User: The target is an HMA domain-containing protein from Treponema: MEQKIYVAGMTGSEDEQKTAAAVSAVAGVKRCVVNFEKAQVFVDYDENTADIEKTIRDAISSCGFDVLG

The starting antibody Fv is: VH: QVQLVQSGAEVKETGESLNISCKVSGNSSTNYRISWVRQMPGNGLEWMGRIVLYNSGTNYRPSFQGHVTISADKSTSTAYLQWRSLKASDTAMYYCARQDPADYSDRYSYAAFGIWGQGTMVTVSS VL: EIVMTQSPLTLPVTPGAPASISCRSSQSLLLLSGITVLDWYLQKPGQSPQLLIYLVSNRFSGVPDRFSGSGSGTDFTLKISRVEAEDVGVYYCMQSRIGYDFGQGTRLEIK

Co-folded model of the target and the binder:
């Protein structure tokens, strides 16, 4: 399952790396690409994992950023 | 009622170290972020960076990366802004501000700077 | 970094008159989700900044309904329908799409 998540507040490549690491650590996530200039997190995940979409969004928020889409 | 109480005004010389604080008081969770905002004399506001209280994760405006250190002591609910070696250009008012992420909807959260400290004036002479 | 440009820089207003403050961003503040990330702050004389409006048009708790925000993309406006003496101070817009950048401020004055 592929999804684009829109994320406000990232400032550069360090924030991309932290966000990508946090999202990739979520069980069921296959790959993740973060682009701060687009305010975007691309994620490919196993939709059969329980609550995975919420867990991904919570992981992004715990990095200090706002999830807005 | 949540409040942010900052440490008192500082008069320092170029090259000295400094640590100023921002204590969160009142009933609050650990799910919040503390930002530091600089206001140079006669100028506007400039965001410097933030710390996520519960995991101590930090994010900086790139121009401040390496110039200041933001840290926190979770046991005292206190955030810190630290300089190893002050410059005259560090003379400014420094505010801390708190963001409380809240669900904007089922899938969205947003946290503006809703609570501000009273400010700490830092004066650096050469 | 997104450059936030406010106009006017100083706004003298007769008590009871309306006021309008413009804010322009160097890049669109619209996320492809449809949300636009622009906030407004007021710093009264000798005080810390305070939040007025978040996400373009939402009034923060305790903010009087004479304050309203509007705009889209790169152009935003804060309006005060009837200025009161307590409204004196410096108004800042702020973007939060990529990091955080404040406008240079608009000083509202009673004339």
């Amino acid at each position: 399952m592929e999804q684009k998540i829109y994320v406000a507040g990232m400032t550069g490549s360090e924030d991309e790396q932290k966000t990508a690491a946090a999202v990739s650590a979520v069980a069921g996530v296959k790959r993740c690409v973060v682009n701060f200039e687009k305010a975007q997190v691309f994620v490919d995940y196993d939709e059969n994992t329980a609550d995975i979409e919420k867990t991904i969004r919570d992981a992004i928020s715990s990095c200090g950023f706002d999830v807005l889409g | 009622q949540v409040q942010l109480v900052q440490s008192g005004a500082e008069v320092k010389e170029t090259g000295e170290s400094l640590n100023i604080s921002c204590k969160v008081s009142g009933n609050s969770s650990t799910n919040y972020r503390i930002s530091w905002v600089r206001q140079m004399p006669g100028n506007g506001l400039e965001w410097m960076g933030r710390i996520v209280l519960y995991n101590s994760g930090t994010n900086y405006r790139p121009s401040f990366q390496g110039h200041v250190t933001i840290s926190a002591d979770k046991s005292t609910s206190t955030a810190y802004l630290q300089w190893r070696s002050l410059k005259a250009s560090d003379t400014a008012m420094y505010y801390c501000a708190r963001q409380d992420p809240a669900d904007y909807s089922d899938r969205y959260s947003y946290a503006a700077f809703g609570i501000w400290g009273q400010g700490t004036m830092v004066t650096v002479s050469s | 970094e997104i450059v936030m440009t406010q106009s006017p820089l100083t706004l003298p207003v007769t008590p009871g008159a309306p006021a309008s403050i413009s804010c322009r961003s160097s890049q669109s503040l619209l996320l492809l989700s449809g949300i636009t990330v622009l906030d407004w702050y007021l710093q009264k004389p000798g005080q810390s900044p305070q939040l007025l409006i978040y996400l373009v048009s939402n009034r923060f708790s305790g903010v009087p309904d004479r304050f309203s925000g509007s705009g889209s993309g790169t152009d935003f406006t804060l309006k005060i329908s009837r200025v009161e003496a307590e409204d004196v101070g410096v108004y800042y817009c702020m973007q939060s799409r990529i990091g955080y950048d404040f406008g240079q401020g608009t000083r509202l004055e009673i004339k």

Where do they meet?

Reply: All structures and outcomes here are computed predictions, with no binding measured. Numbering runs sequentially along each chain. The heavy chain mainly covers the target's stretch from Ser62 to Gly69, which passes from helix through loop to strand. The light chain meets target Tyr6, Gly9, Met10, Phe36 and Glu37, and both chains rest against target Leu68.

User: What does light-chain Ile35Phe do?

Reply: Ile35, in CDR-L1, lies against target Leu68. The design comes out ahead in the prediction and becomes the parent. Phe35 meets the same leucine, while heavy-chain Tyr108 loses contact with target Gly69. The broader ring may cover the hydrophobic leucine more fully.

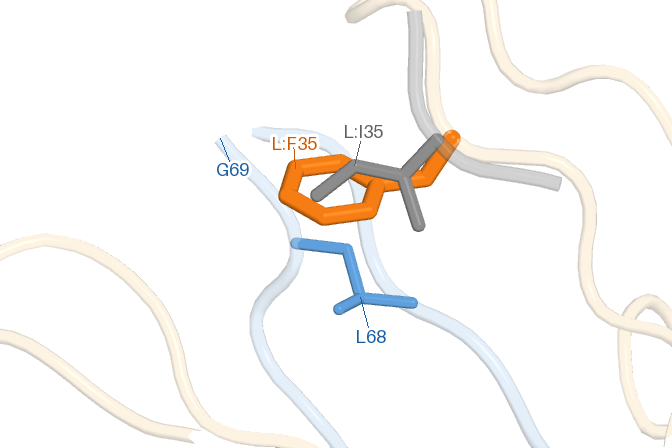
Light-chain Ile35Phe beside target Leu68 and Gly69, with the old side chain gray, the new one orange and target residues blue. Each close-up shows one of several predicted models, with close polar atoms joined by dashes; a bond that most other predictions lack is treated as absent in the text.

User: What about heavy-chain Val52Ile + Tyr110Asn?

Reply: Val52, in CDR-H2, grazes target Ser62, Cys63 and Gly64, while Tyr110, in CDR-H3, rests on target Asp66 and Leu68. Predicted affinity falls sharply, so the parent stays. No reliable binding arrangement emerges. Losing the ring's packing is a plausible cause, but the two changes cannot be separated.

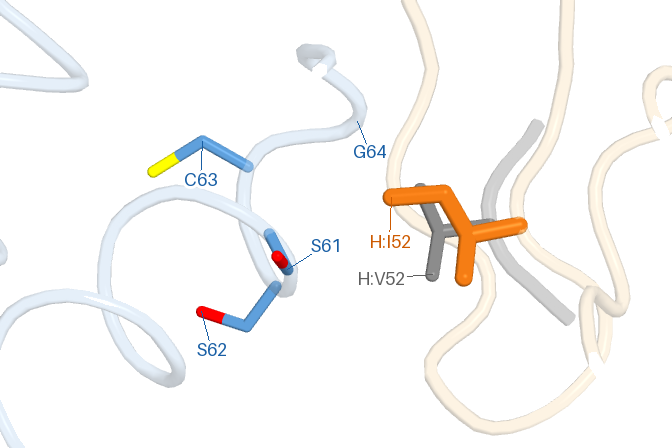
Heavy-chain Val52Ile with target Ser61 through Gly64.

User: And light-chain Phe35Leu?

Reply: Phe35 covers target Leu68. This design is a much poorer predicted binder and is dropped. It cannot be placed confidently on the target, which suggests that hydrophobicity alone is insufficient here and shape matters too.

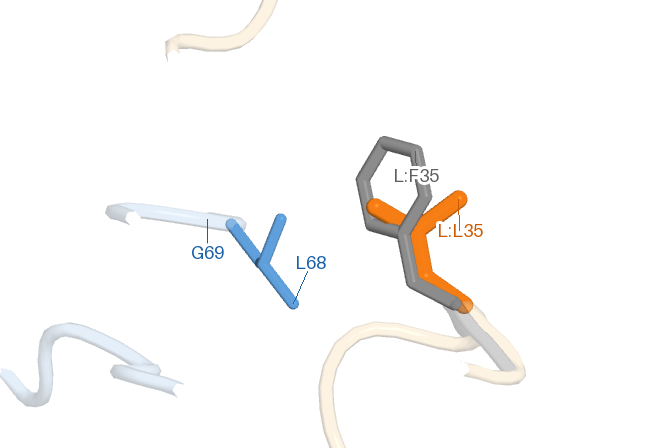
Light-chain Phe35Leu with target Leu68 and Gly69.

User: How does heavy-chain Tyr54Glu + Ala111Gln fare?

Reply: Tyr54, in CDR-H2, only brushes target Ser62, and Ala111, in CDR-H3, hydrogen-bonds through its backbone to target Asp66. Predicted affinity rises, making this the new parent. Glu54 has no stable contact, and Gln111 keeps the backbone bond. Elsewhere in the heavy chain, Arg33 gains a hydrogen bond to the backbone of target Ser61, Arg50 settles against target Gly64, and the Asp106 backbone bonds to target Arg57. The benefit may come from better seating of the loops, though neither change can be credited alone.

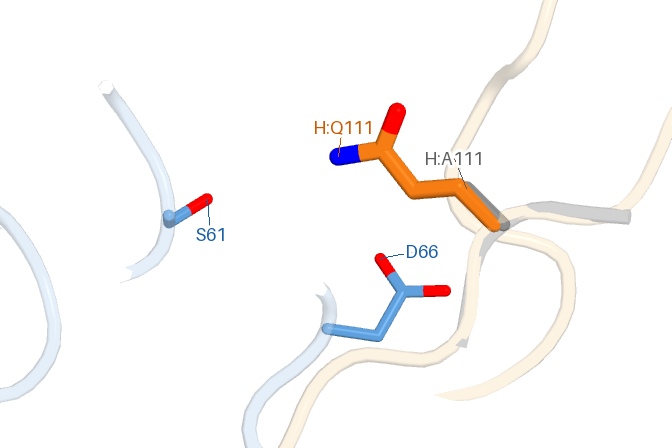
Heavy-chain Ala111Gln with target Ser61 and Asp66.

User: What happens with heavy-chain Asn59Ser + Tyr110Val?

Reply: Asn59, in CDR-H2, hydrogen-bonds to the target's Asp15 and Cys63 backbone and touches its Phe65. Tyr110 lies over target Asp66 and Leu68. The pair is computed to be strongly unfavorable and is not kept. Ser59 retains only the bond to target Asp15, and Val110 hardly reaches the tyrosine's partners. Both smaller side chains probably leave gaps.

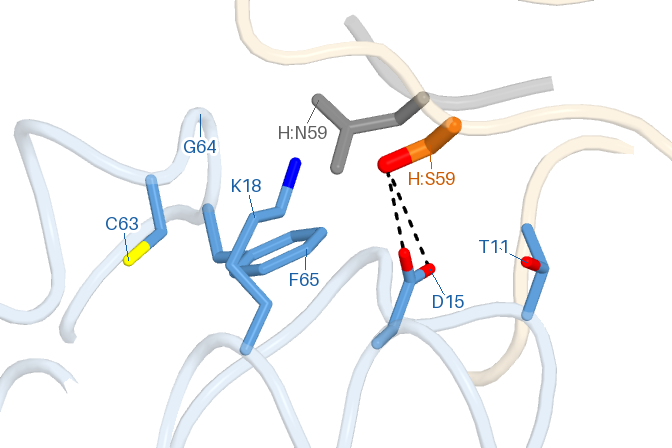
Heavy-chain Asn59Ser with target Asp15, Cys63, Phe65 and nearby residues.

User: And heavy-chain Asn59Tyr + Tyr108Phe?

Reply: Asn59 links target Asp15, Cys63 and Phe65, while Tyr108, in CDR-H3, leans on target Leu68. The design comes out far behind in the prediction, and the parent stands. Phe108 keeps its contact. Tyr59 touches all three former partners plus target Lys18, but loses the hydrogen bond to target Asp15, and heavy-chain Arg33 loses its bonds to target Ser61. The bulkier residue at 59 may disturb this polar network, although the missing hydroxyl at 108 could contribute.

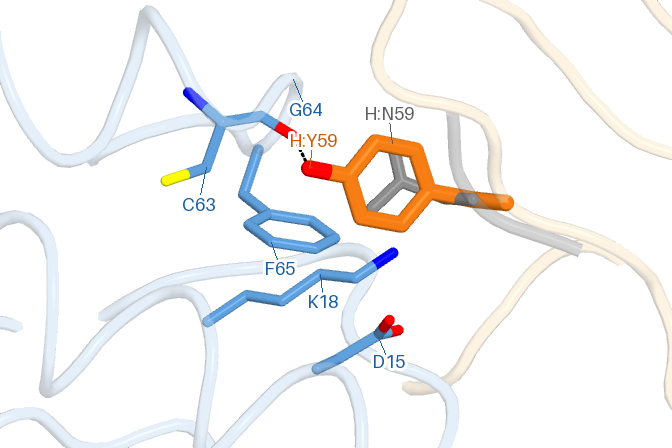
Heavy-chain Asn59Tyr with target Asp15, Lys18 and Cys63 through Phe65.

User: What does heavy-chain Gln111Asp do?

Reply: The Gln111 backbone bonds to target Asp66. Predicted affinity decreases steeply, so glutamine stays. The antibody docks differently, with Asp111 touching target Lys30 and forming a salt bridge to target Arg31. A negative charge beside target Asp66 likely makes the original arrangement repulsive.

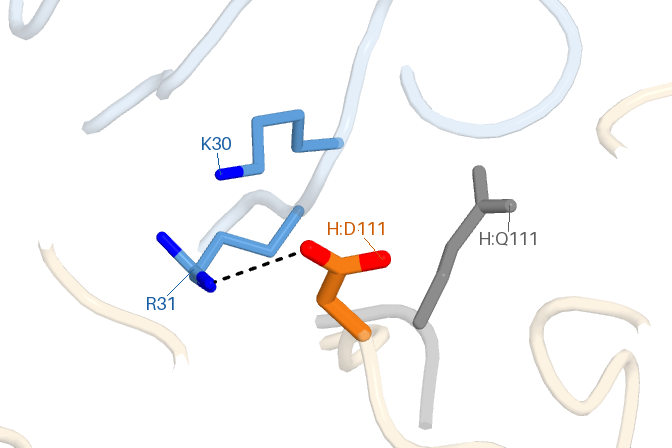
Heavy-chain Gln111Asp in an overlay of the two designs, with target Lys30 and Arg31.

User: What about heavy-chain Ser109Asn + Tyr110Ala?

Reply: In CDR-H3, Ser109 pairs backbone to backbone with target Val67, and Tyr110 covers target Asp66 and Leu68. The result is a far poorer predicted binder and is set aside. Asn109 preserves the pairing, but Ala110 only skims target Leu68, and several hydrogen bonds disappear, including that from heavy-chain Gln111 to target Asp66. Removing the ring is the likelier cause, though it is not isolated.

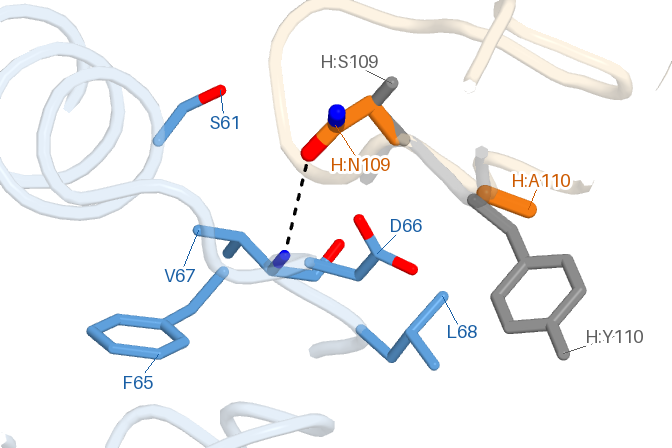
Heavy-chain Ser109Asn + Tyr110Ala with target Ser61 and Phe65 through Leu68.

User: How does heavy-chain Asn55Ser compare?

Reply: Asn55, in CDR-H2, hydrogen-bonds to the backbone of target Ser62. The change is computed to be unfavorable and is not carried forward. Ser55 makes only a faint contact there, and heavy-chain Arg50 no longer rests against target Gly64. Serine is probably too short to make the bond.

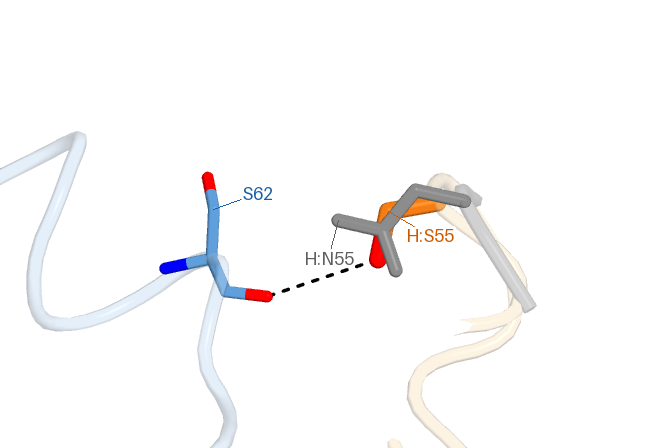
Heavy-chain Asn55Ser with target Ser62.

User: And heavy-chain Arg107Lys?

Reply: Arg107, in CDR-H3, lightly touches target Arg57, Val67 and Gly69. Predicted affinity is about level, and the parent is retained. Lysine makes the same glancing contacts, so either long, positive side chain seems to serve.

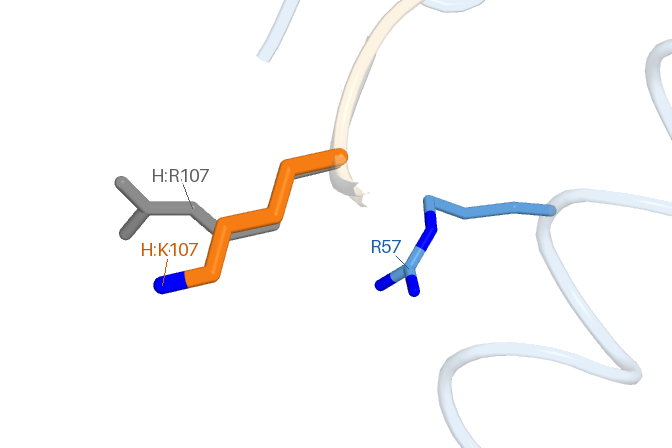
Heavy-chain Arg107Lys with target Arg57.

User: What happens with heavy-chain Arg33Ile?

Reply: Arg33, in CDR-H1, forms a salt bridge with target Asp66. It also hydrogen-bonds to target Ser61 and to the backbones of target Gly64 and Phe65, lying against those two. Predicted affinity falls a long way, and arginine stays. The prediction finds no dependable placement, presumably because isoleucine offers neither the charge nor the side-chain hydrogen bonds that secure this loop.

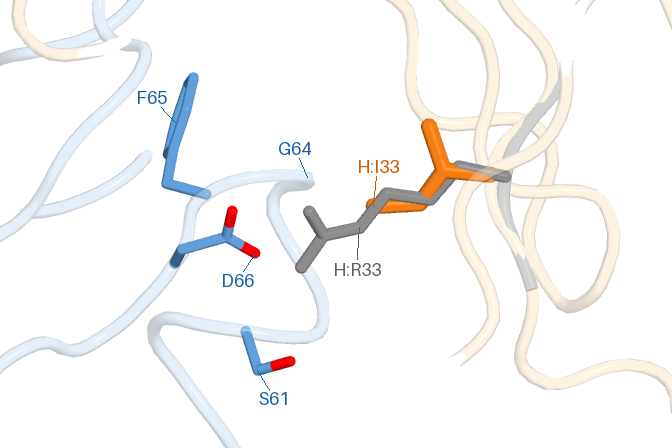
Heavy-chain Arg33Ile in an overlay, with target Ser61, Gly64, Phe65 and Asp66.

User: And heavy-chain Arg33Ile + light-chain Leu32Ile?

Reply: Heavy-chain Arg33 holds that same network, and light-chain Leu32, in CDR-L1, contacts target Tyr6. This design also comes out far behind the parent in the prediction and is dropped. Its placement is again uncertain. Losing the arginine is enough to explain that, so little can be inferred about the light-chain change.

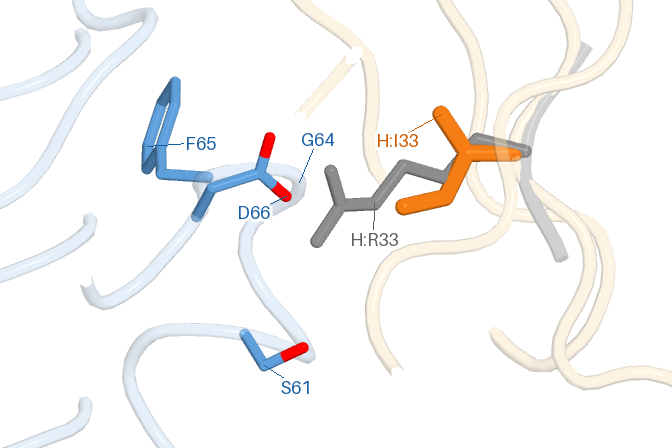
Heavy-chain Arg33Ile from the paired design, overlaid beside target Ser61, Gly64, Phe65 and Asp66.

User: What does heavy-chain Arg50Asn do?

Reply: Arg50, in CDR-H2, lies against target Gly64 and hydrogen-bonds to its backbone. The change is computed to be highly unfavorable, leaving the parent in place. Asn50 has no consistent target contact, and the antibody sits differently. Arginine's reach appears necessary to hold this loop.

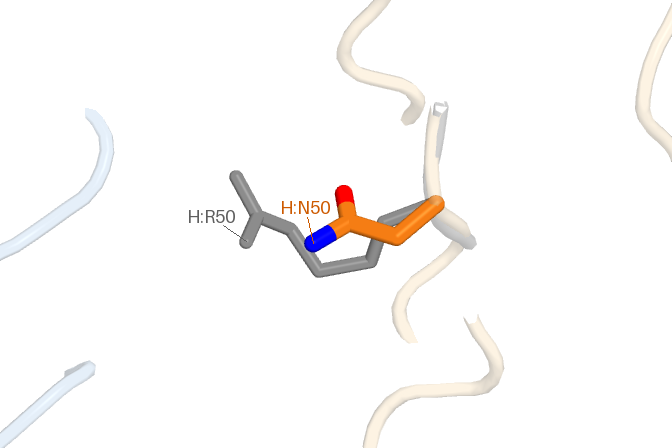
Heavy-chain Arg50Asn in an overlay of the two designs, with no target residue drawn.

User: How about heavy-chain Gln111Ser?

Reply: Gln111 meets target Asp66 through its backbone. The design roughly ties with the parent in the prediction, so glutamine remains. Ser111 keeps that bond and adds a side-chain bond to the same aspartate, while light-chain Tyr100 gains contact with target Gly9. These additions bring no clear predicted benefit. The position seems to accept different neutral side chains that preserve the backbone bond.

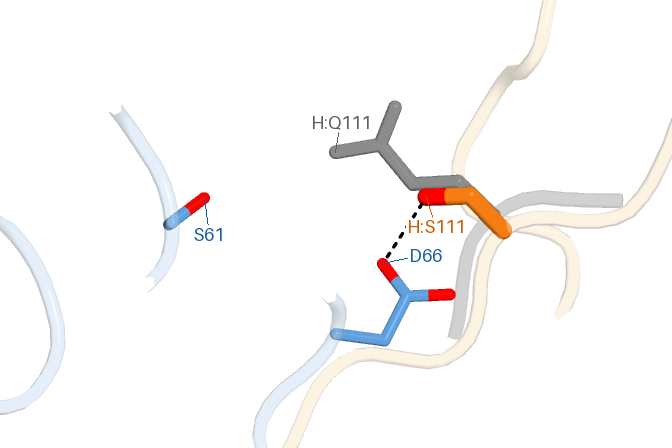
Heavy-chain Gln111Ser with target Ser61 and Asp66.

User: And light-chain Phe35Thr?

Reply: Phe35 sits against target Leu68. Predicted affinity decreases greatly, and the change is discarded. Thr35 still touches the leucine, but light-chain Ser33 and Ile98 lose contact with target Gly69 and Glu37, respectively, and heavy-chain Asp106 loses its bond to target Arg57. A small, partly polar side chain probably provides less cover and lets the interface shift.

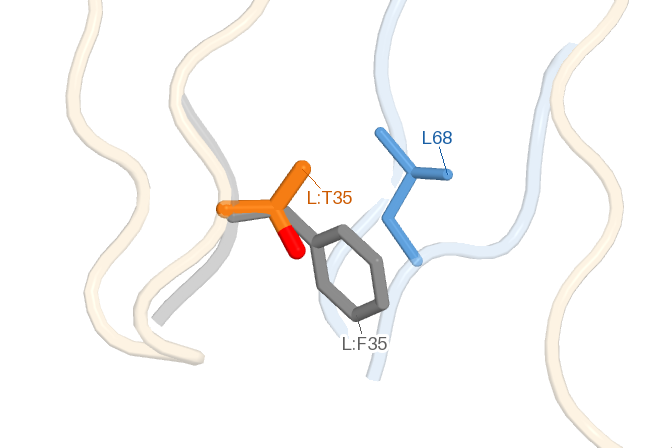
Light-chain Phe35Thr with target Leu68.

User: What about light-chain Arg97Asn + Gly99Tyr?

Reply: These CDR-L3 residues pair backbone to backbone with target Gly9 and Met10, respectively. Arg97 also bonds to the target's Glu37 backbone and touches its Ala39. The design is a much poorer predicted binder and is not kept. No trustworthy arrangement is found. Tyrosine may not fit where glycine does, and asparagine may lack arginine's reach; either or both could be responsible.

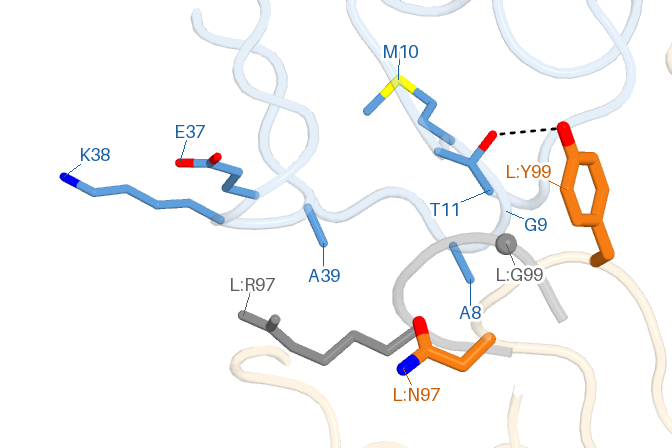
Light-chain Arg97Asn + Gly99Tyr with target Ala8 through Thr11 and Glu37 through Ala39.

User: How does light-chain Phe35Arg fare?

Reply: The Phe35 ring rests on target Leu68. Predicted affinity falls heavily, so phenylalanine stays. Arg35 still reaches the leucine, but heavy-chain Asp106 loses its bond to target Arg57. A flexible, charged side chain is probably a poor substitute for a flat, nonpolar ring here.

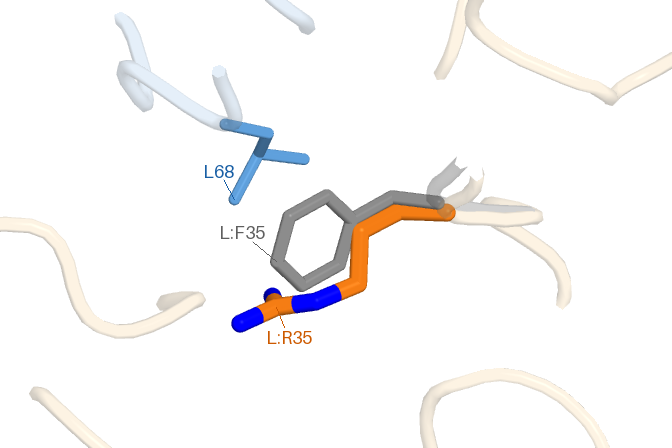
Light-chain Phe35Arg with target Leu68.

User: Which design is best overall?

Reply: The one carrying light-chain Ile35Phe and heavy-chain Tyr54Glu + Ala111Gln. It is a far better predicted binder than the starting design, with a confidently modelled interface.

Its sequence is: VH: QVQLVQSGAEVKETGESLNISCKVSGNSSTNYRISWVRQMPGNGLEWMGRIVLENSGTNYRPSFQGHVTISADKSTSTAYLQWRSLKASDTAMYYCARQDPADYSDRYSYQAFGIWGQGTMVTVSS VL: EIVMTQSPLTLPVTPGAPASISCRSSQSLLLLSGFTVLDWYLQKPGQSPQLLIYLVSNRFSGVPDRFSGSGSGTDFTLKISRVEAEDVGVYYCMQSRIGYDFGQGTRLEIK

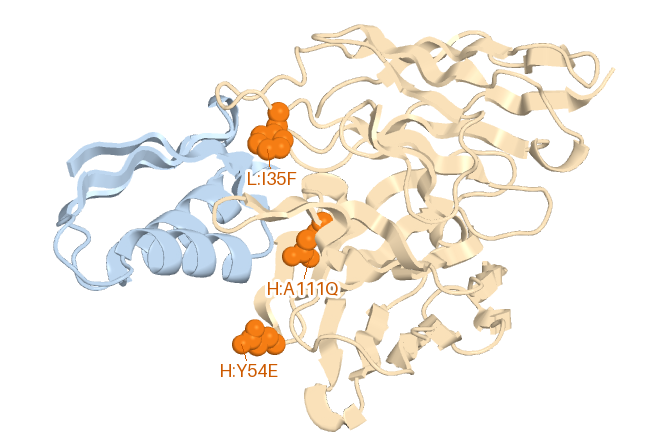
The whole final complex, with the target pale blue, the binder pale orange and side chains that differ from the start as orange spheres.

User: What does this target want from a binder?

Reply: The predictions favor a polar grip on target Ser61 through Asp66. In the heavy chain, that means long, positive arginines at 33 and 50, a hydrogen-bonding asparagine at 55 and probably another at 59. Around target Leu68 they favor aromatic cover: light-chain Phe35 and apparently heavy-chain Tyr110, though the latter is only changed in pairs. Backbone bonds from heavy-chain 109 and 111 and light-chain 96, 97 and 99 complete the interface, and light-chain Arg97 and Gly99 are safest left alone.

The predictions tolerate lysine at heavy-chain 107 and serine at heavy-chain 111. They argue against shortening the polar anchors, putting leucine, threonine or arginine at light-chain 35, and placing aspartate at heavy-chain 111 beside target Asp66.